# Nanobody substitutions against a Streptomyces DUF3806 protein

The starting design is a 119-residue nanobody (VHH) that lies across a mostly helical face of a DUF3806 domain-containing protein from Streptomyces. All structures and binding outcomes here come from computation, not measurement.

Target: MHPSDRDDLYAERSENLEHWVRDMESKVLYLADLLEIYPASELLEDPRLAIAYMDELYECEHIEELDDANFAKVFSVLLSFVGYYLIRKFDGHWEVDADRESPSYARYLVCLPDPHSDSEVCIDIGERVNEFLHEPVGRSFLRFLIRLEGLVAP

Starting nanobody: EVQLVESGGGLVQPGGSLRLSCAASGFTFSIYFMSWVRQAPGKGLEWVSYISDYGYFINYADSVKGRFTISRDNSKNTLYLQMNSLRAEDTASYYCARHKWLSNDYEVWGQGTLVTVSS

Modelled complex:
């Protein structure tokens, strides 16, 4: 991707960040419906309700056998859930990476308050979710979440 | 009312370029995967490209890779297809299609825009 293309992407994403945030919440509501959690708003109030279901699902899922478009659907749902979960748990927020020197420039980050400093820990959730989904069968969603939480909570 | 409306088709010479647009309304465009699908005269439907809701995933049919670029602007509820190095075999009606949420079946279609590539 040309550097000017990433600048355009950064500008677009920064301008429309609130739209992104609402869409992530909408996808969590759709996940609740898929998991038959009624009412769906309970998952927004307590995302932990989905963890056991998702842990069992991803442990057994042959993600390597999915075609490109089906992998993208799994990625999109998981990105929205993991982002929402961390933000809700740690009182965080989404932002777009403004650092032109960063490999994650123009990507959506989850930024969480660091209880041990005045700064934030920002996580490229897309990258982390992609890595998790490429782990072989037997992968643990619970351990994945614990690793992410460990970035801000010793 | 859910609606997709394509525009930007027309007559172009081989090697030329066109940009197609698809205006979406009546639904939350930004959470749906979108595709371009084309139909040459007297032929069946041929998938051209898809783009995920926020563009993390994009793919193309082999016949158009390197020549066509799909994009979207979620703030304008618009899907785009930039077509470069056009060939006679690209002549077709081009449709935008919305994927069903959580599947790759298409449930909403536009009415199409005709692209004719001819010397």

Numbering runs sequentially along each chain, without an antibody scheme.

In CDR1, S30 and I31 meet the target's D23–Y30 stretch, and F33 rests on target A72, K73 and S76. In CDR2, Y50 reaches target D68, D53 pairs with target K27, and Y54, Y56 and F57 cover the surface around target W20 and F75. CDR3 grips target K73 through backbone hydrogen bonds, while its W101 and L102 lie near target Y30, L34 and V77. This is the initial working design, and every substitution is made in the nanobody.

## S30T, Y50D and Y56N

S30 hydrogen-bonds to target D23, Y50 to target D68, and Y56 covers target W20 and F75. These mutations are predicted to compromise affinity severely, and the candidate is dropped. No reliable complex emerges. D50 would put an acid beside target D68, and N56 would offer the target's rings little nonpolar surface, so either could be responsible.

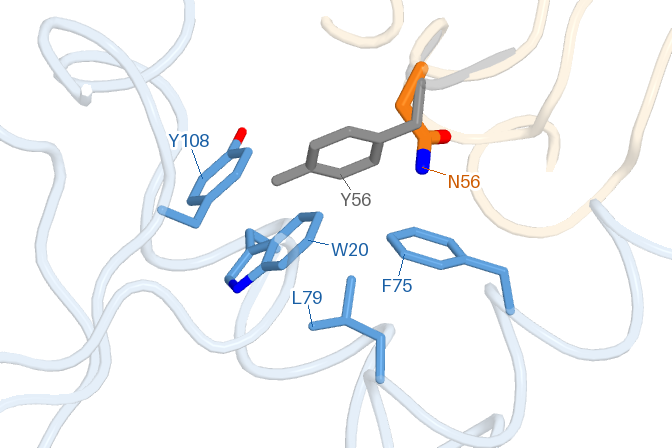
Y56N on the earlier design's pose near target W20, F75 and Y108, with the old side chain gray, the new one orange and target residues blue. Dashes in these pictures mark polar contacts in a single prediction; a bond that most other predictions lack is treated as absent in the text.

## Y54F and L102K

Y54 contacts target W20, D23 and Y108 and hydrogen-bonds to D23; L102 touches target L34 and V77. Once both substitutions are made, the modelled interaction is badly undermined, so neither is kept. The binding position becomes uncertain. Phenylalanine lacks a hydrogen-bonding side chain, and lysine brings charge to a hydrophobic patch, both plausible costs.

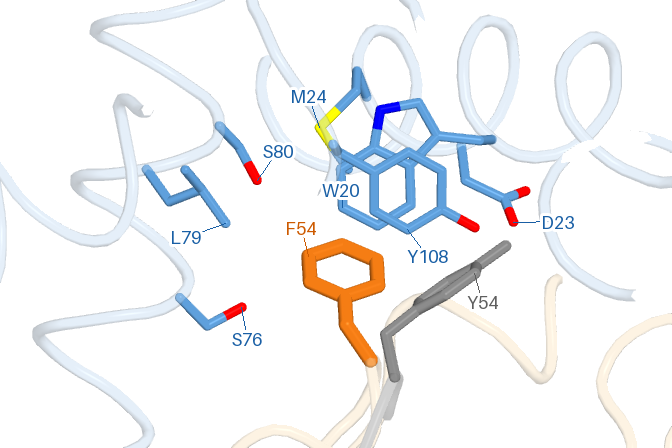
Y54F with target W20, D23, M24 and Y108.

## F33L and Y56L

F33 sits on target A72, K73 and S76, and Y56 on target W20 and F75. Think of this pair as a predicted upgrade to binding; it becomes the working design.

L33 now touches target A69 and K73, and L56 lies against target W20 and Y108. Nanobody Y54 gains hydrogen bonds to the backbone of target H19 and W20, and N59 replaces Y50 as the hydrogen-bond partner of target D68. Framework D73 also loses its close approach to the like-charged target E12. Smaller hydrophobic side chains may let CDR2 settle better, though neither substitution is isolated.

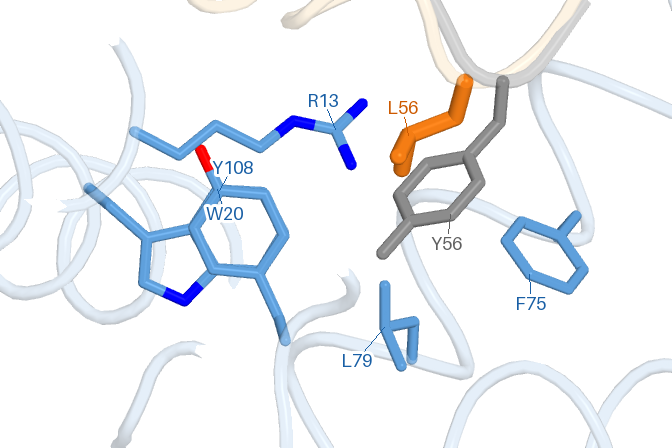
Y56L with target W20, F75, L79 and Y108.

## I31N, D53N and H99K

I31 lies against target D23 and K27, D53 forms a salt bridge with target K27 and a hydrogen bond with target S76, and H99 hydrogen-bonds to target K73. Predicted affinity is far lower than the working design's, and the candidate is set aside. It finds no dependable pose. N53 cannot make the salt bridge, and K99 would probably repel target K73.

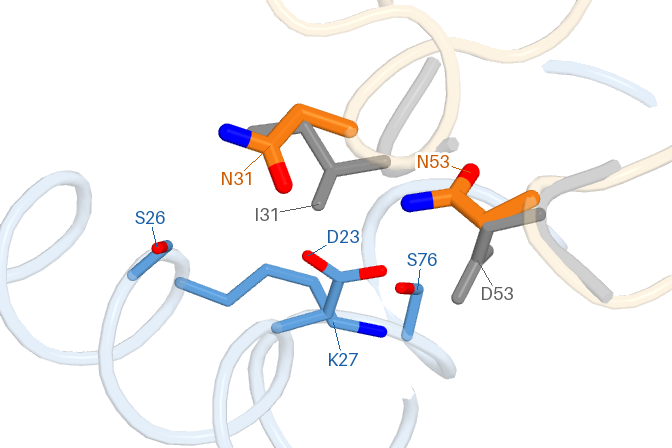
D53N and I31N on the earlier design's pose, near target D23, K27 and S76.

## I31Y, L33F and N104Y

I31 contacts target D23 and K27, L33 contacts target A69 and K73, and CDR3's N104 hydrogen-bonds to target N70. The substitutions sharply weaken predicted binding and are discarded. The complex cannot be placed with confidence. F33 was accommodated in the starting design, so crowding by one of the tyrosines seems more likely.

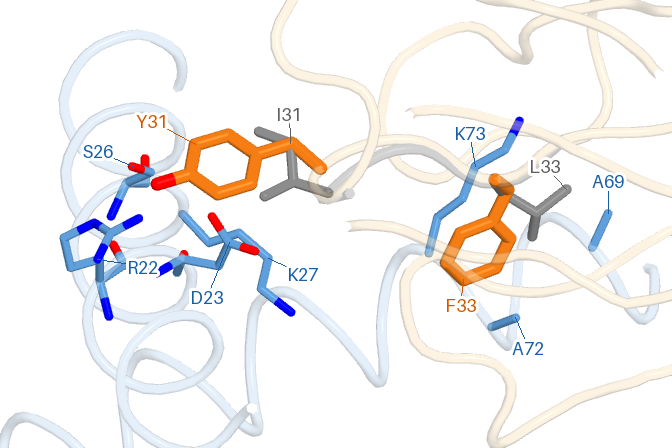
L33F and I31Y on the earlier design's pose, near target D23, K27, A72 and K73.

## S30A, Y50R and F57M

S30 bonds to target D23, Y50 rests on target D68 and A69, and F57 covers target F71, A72 and F75. These mutations greatly compromise computed affinity, and the working design stays. No convincing pose remains. Arginine could in principle pair with target D68, but trading two flat rings for flexible chains may cost too much packing.

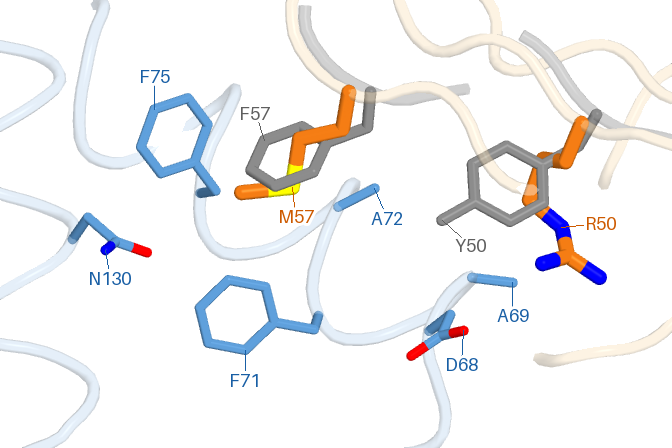
F57M and Y50R with target D68, A69, F71 and F75.

## L33E, Y50N and L102M

L33 touches target A69 and K73, Y50 target D68 and A69, and L102 target L34. With all three replaced, the predicted interaction is heavily undermined, and none is retained. The docking is unresolved. E33 and N50 would put polar groups against the methyl of target A69, a cost that nearby target K73 may not repay.

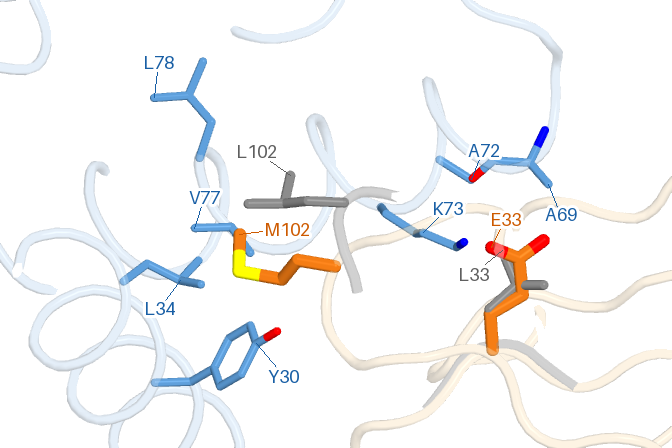
L102M and L33E on the earlier design's pose, near target L34, A69 and K73.

## I31L, D53E and S103H

I31 meets target D23 and K27, D53 holds target K27 and S76, and the S103 backbone bonds to target K73. This set is a major downgrade to modelled binding and is left behind. No trustworthy interface forms. E53 keeps the charge but adds a methylene, which could misalign both of its polar contacts; the altered shapes at 31 and 103 may also matter.

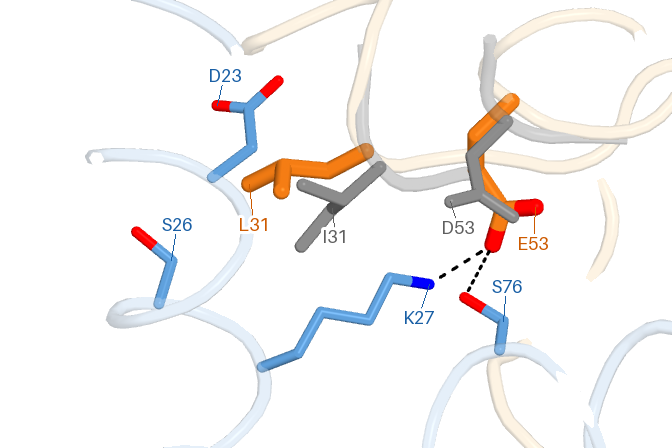
I31L and D53E with target D23, K27 and S76.

## I31N, L56V and H99Q

I31 sits by target D23 and K27, L56 by target W20 and Y108, and H99 bonds to target K73. Predicted affinity is similar to that of the working design, which remains in place.

N31 makes a backbone hydrogen bond to target K27 and touches target Y30, Q99 preserves the bond to target K73, and V56 only grazes target R13. Nanobody Y54 loses its hydrogen bonds, while Y32, Y54 and W101 gain packing on target Y30, M24 and L34, respectively. These shifts may cancel. Since N31 is tolerated here, its earlier companions D53N and H99K look more suspect.

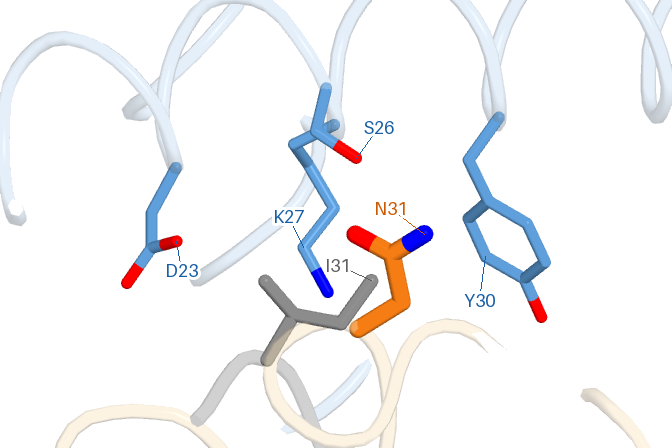
I31N with target D23, S26, K27 and Y30.

## S30K and L102F

S30 hydrogen-bonds to target D23, and L102 leans on target L34. The pair weakens computed binding drastically and is not adopted. There is no credible pose to inspect. Lysine beside an acid and phenylalanine beside a leucine both look reasonable, so the known contacts do not explain this result.

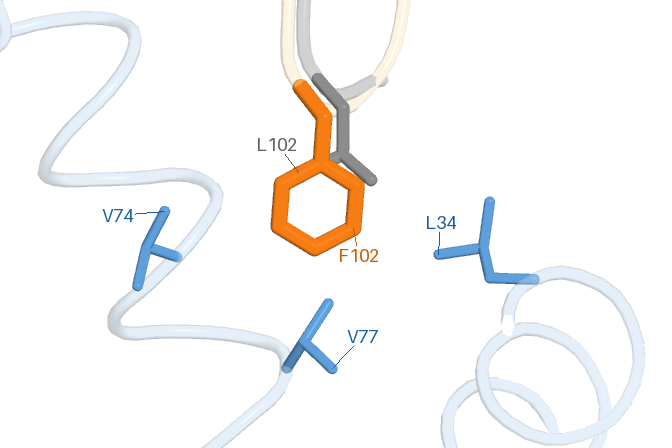
L102F with target L34, V74 and V77.

## I31V, L33F and K100G

I31 contacts target D23 and K27, L33 contacts target A69 and K73, and K100 bonds to target K73 through its backbone. Together these mutations boost predicted affinity, and all pass into the working design.

V31 lies on target D23 and Y30, and F33 recovers its starting contacts with target A72, K73 and S76. G100 keeps the backbone bond. Nanobody W101 adds a backbone bond to target K73, N104 bonds to the backbone of target A69, and Y50 regains its bond to target D68, although L56 loses its packing on target W20. Removing a positive side chain near target K73 may help CDR3 settle, but the credit belongs to the set.

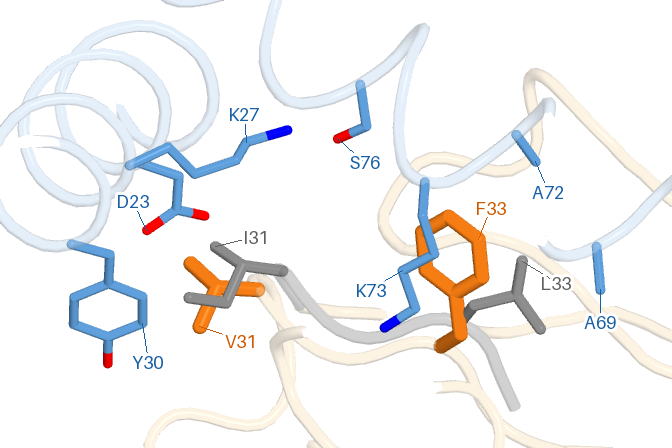
L33F and I31V with target D23, Y30, A72, K73 and S76.

## F57K and N104R

F57 covers target F71, A72 and F75; N104 hydrogen-bonds to target N70 and the backbone of A69, and touches K73. After these substitutions, the modelled interaction is severely undermined, so the working design stands. The pose is no longer well defined. K57 would bring charge onto a nonpolar surface, and R104 may repel target K73.

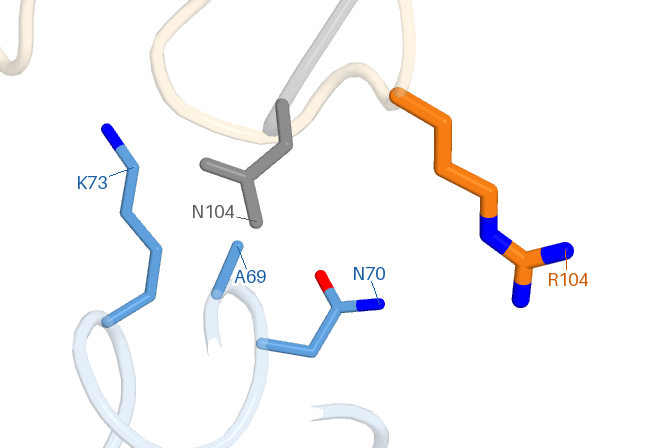
N104R on the earlier design's pose, near target A69, N70 and K73.

## Y50R and L102G

Y50 bonds to target D68 and rests on A69, while L102 touches target L34. The pair amounts to a steep predicted downgrade and goes no further. No reliable arrangement appears. Glycine removes the side chain facing target L34, and arginine again may be a poor substitute for the tyrosine ring.

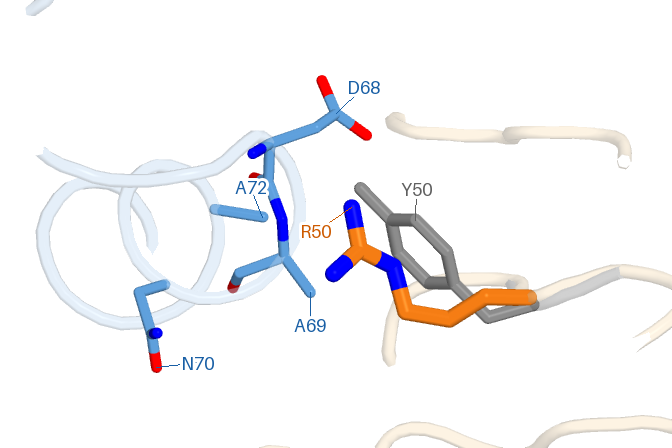
Y50R on the earlier design's pose, near target D68, A69 and N70.

## F33L, Y54N and L102W

F33 contacts target A72, K73 and S76. Y54 lies on target W20 and D23, bonding to D23 and the backbone of H19 and W20, and L102 touches target L34. Expected affinity is lower than the working design's, and the candidate is not kept.

L33 shifts to target A69 and K73, and W102 meets target V74 instead of L34. N54 still touches target W20 but bonds to target S76, and nanobody Y50 loses its bond to target D68. L33 featured in an earlier gain, so the changes at 54 and 102 are likelier causes.

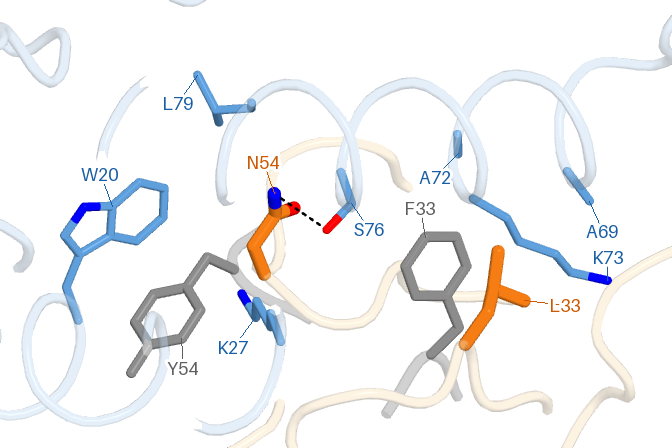
Y54N and F33L with target W20, A69, K73 and S76.

## S30G, Y54H and W101I

S30 and Y54 both bond to target D23, and Y54 also engages target H19 and W20. W101 spans target K27, Y30 and V77, with a backbone bond to K73. The substitutions improve predicted binding and give a new working design.

G30 only brushes target D23, and I101 contacts just target Y30. H54 keeps the packing on target W20 and D23 and the bond to D23, probably because histidine, like tyrosine, combines a ring with a hydrogen-bond donor. Contacts are lost overall, so they do not explain the gain.

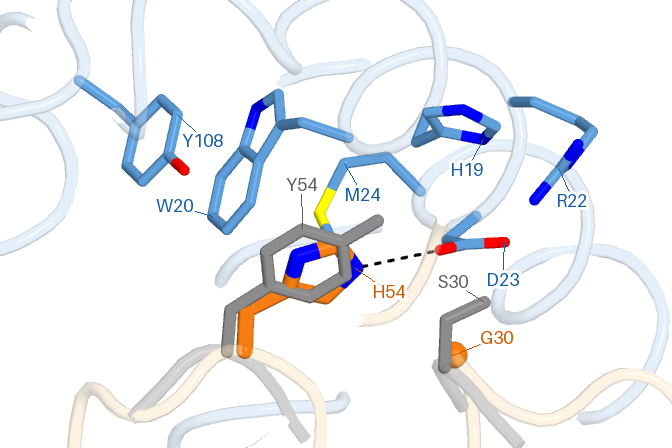
Y54H and S30G with target H19, W20 and D23.

## D53E, L56R and H99V

D53 holds target K27 and S76, L56 lightly skirts target R13, W20, F75, L79 and Y108, and H99 grazes target K73. These mutations deeply compromise modelled affinity and are dropped. The nanobody has no assured placement. E53 may again be too long, and R56 would bring positive charge near target R13 and a hydrophobic patch.

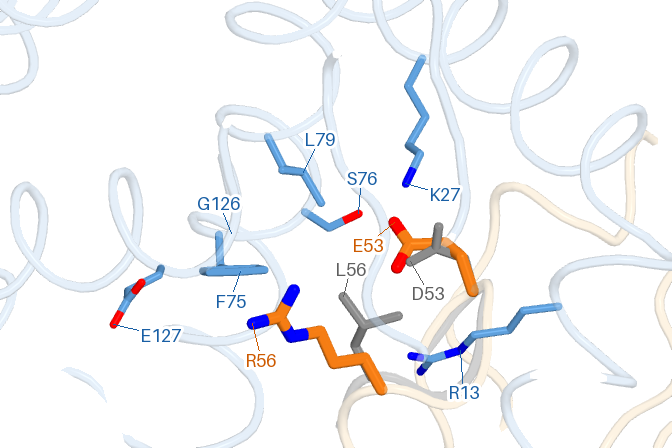
D53E and L56R on the earlier design's pose, near target R13, K27, F75 and S76.

## H54R and N104S

H54 rests on target W20 and bonds to D23; N104 bonds to target N70 and the backbone of A69. Once both are replaced, the predicted interaction is greatly undermined, and the working design is unchanged. No firm pose results. Arginine may fit less well than a compact ring, and serine may be too short to reach both of N104's partners.

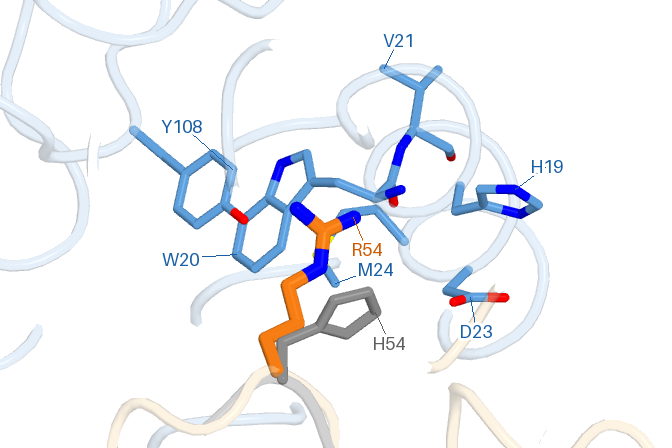
H54R on the earlier design's pose, near target H19, W20 and D23.

## The final design and what the target favors

The best design carries S30G, I31V, Y54H, Y56L, K100G and W101I, with position 33 back at phenylalanine. It is predicted to bind far better than the start, through a confidently modelled interface.

Final nanobody: EVQLVESGGGLVQPGGSLRLSCAASGFTFGVYFMSWVRQAPGKGLEWVSYISDHGLFINYADSVKGRFTISRDNSKNTLYLQMNSLRAEDTASYYCARHGILSNDYEVWGQGTLVTVSS

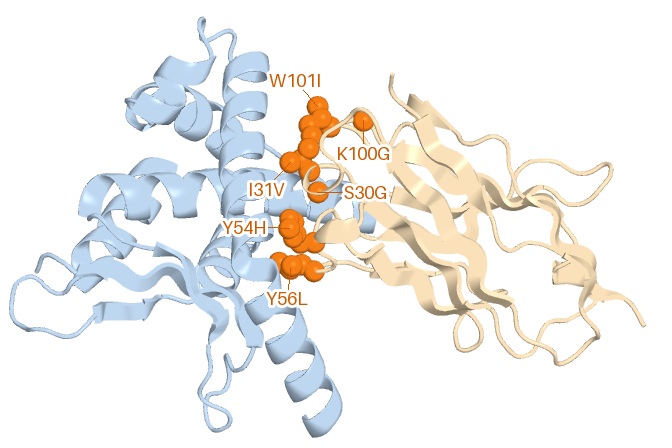
The whole final complex, with the target pale blue, the nanobody pale orange and side chains that differ from the start as orange spheres.

Every candidate combines substitutions, so preferences at single positions are inferences. In CDR2, the predictions favor Y50 against target D68 and A69, the short acid D53 between target K27 and S76, a hydrogen-bonding ring at 54 against target W20 and D23, and F57 over target F71 and F75. Position 56 suits a modest aliphatic side chain.

In CDR1, they favor glycine or serine at 30, a compact residue such as valine at 31 against target Y30, and phenylalanine or leucine at 33 beside target K73. In CDR3, they favor backbone bonds from G100 and S103 to target K73, I101 on target Y30, L102 on target L34, and N104 bonding to target A69 and N70.

The predictions argue against replacing Y50, D53, F57, L102 or N104, and against adding charge. Every candidate that introduces lysine, arginine, aspartate or glutamate fares far worse, even when an opposite charge lies close by on the target.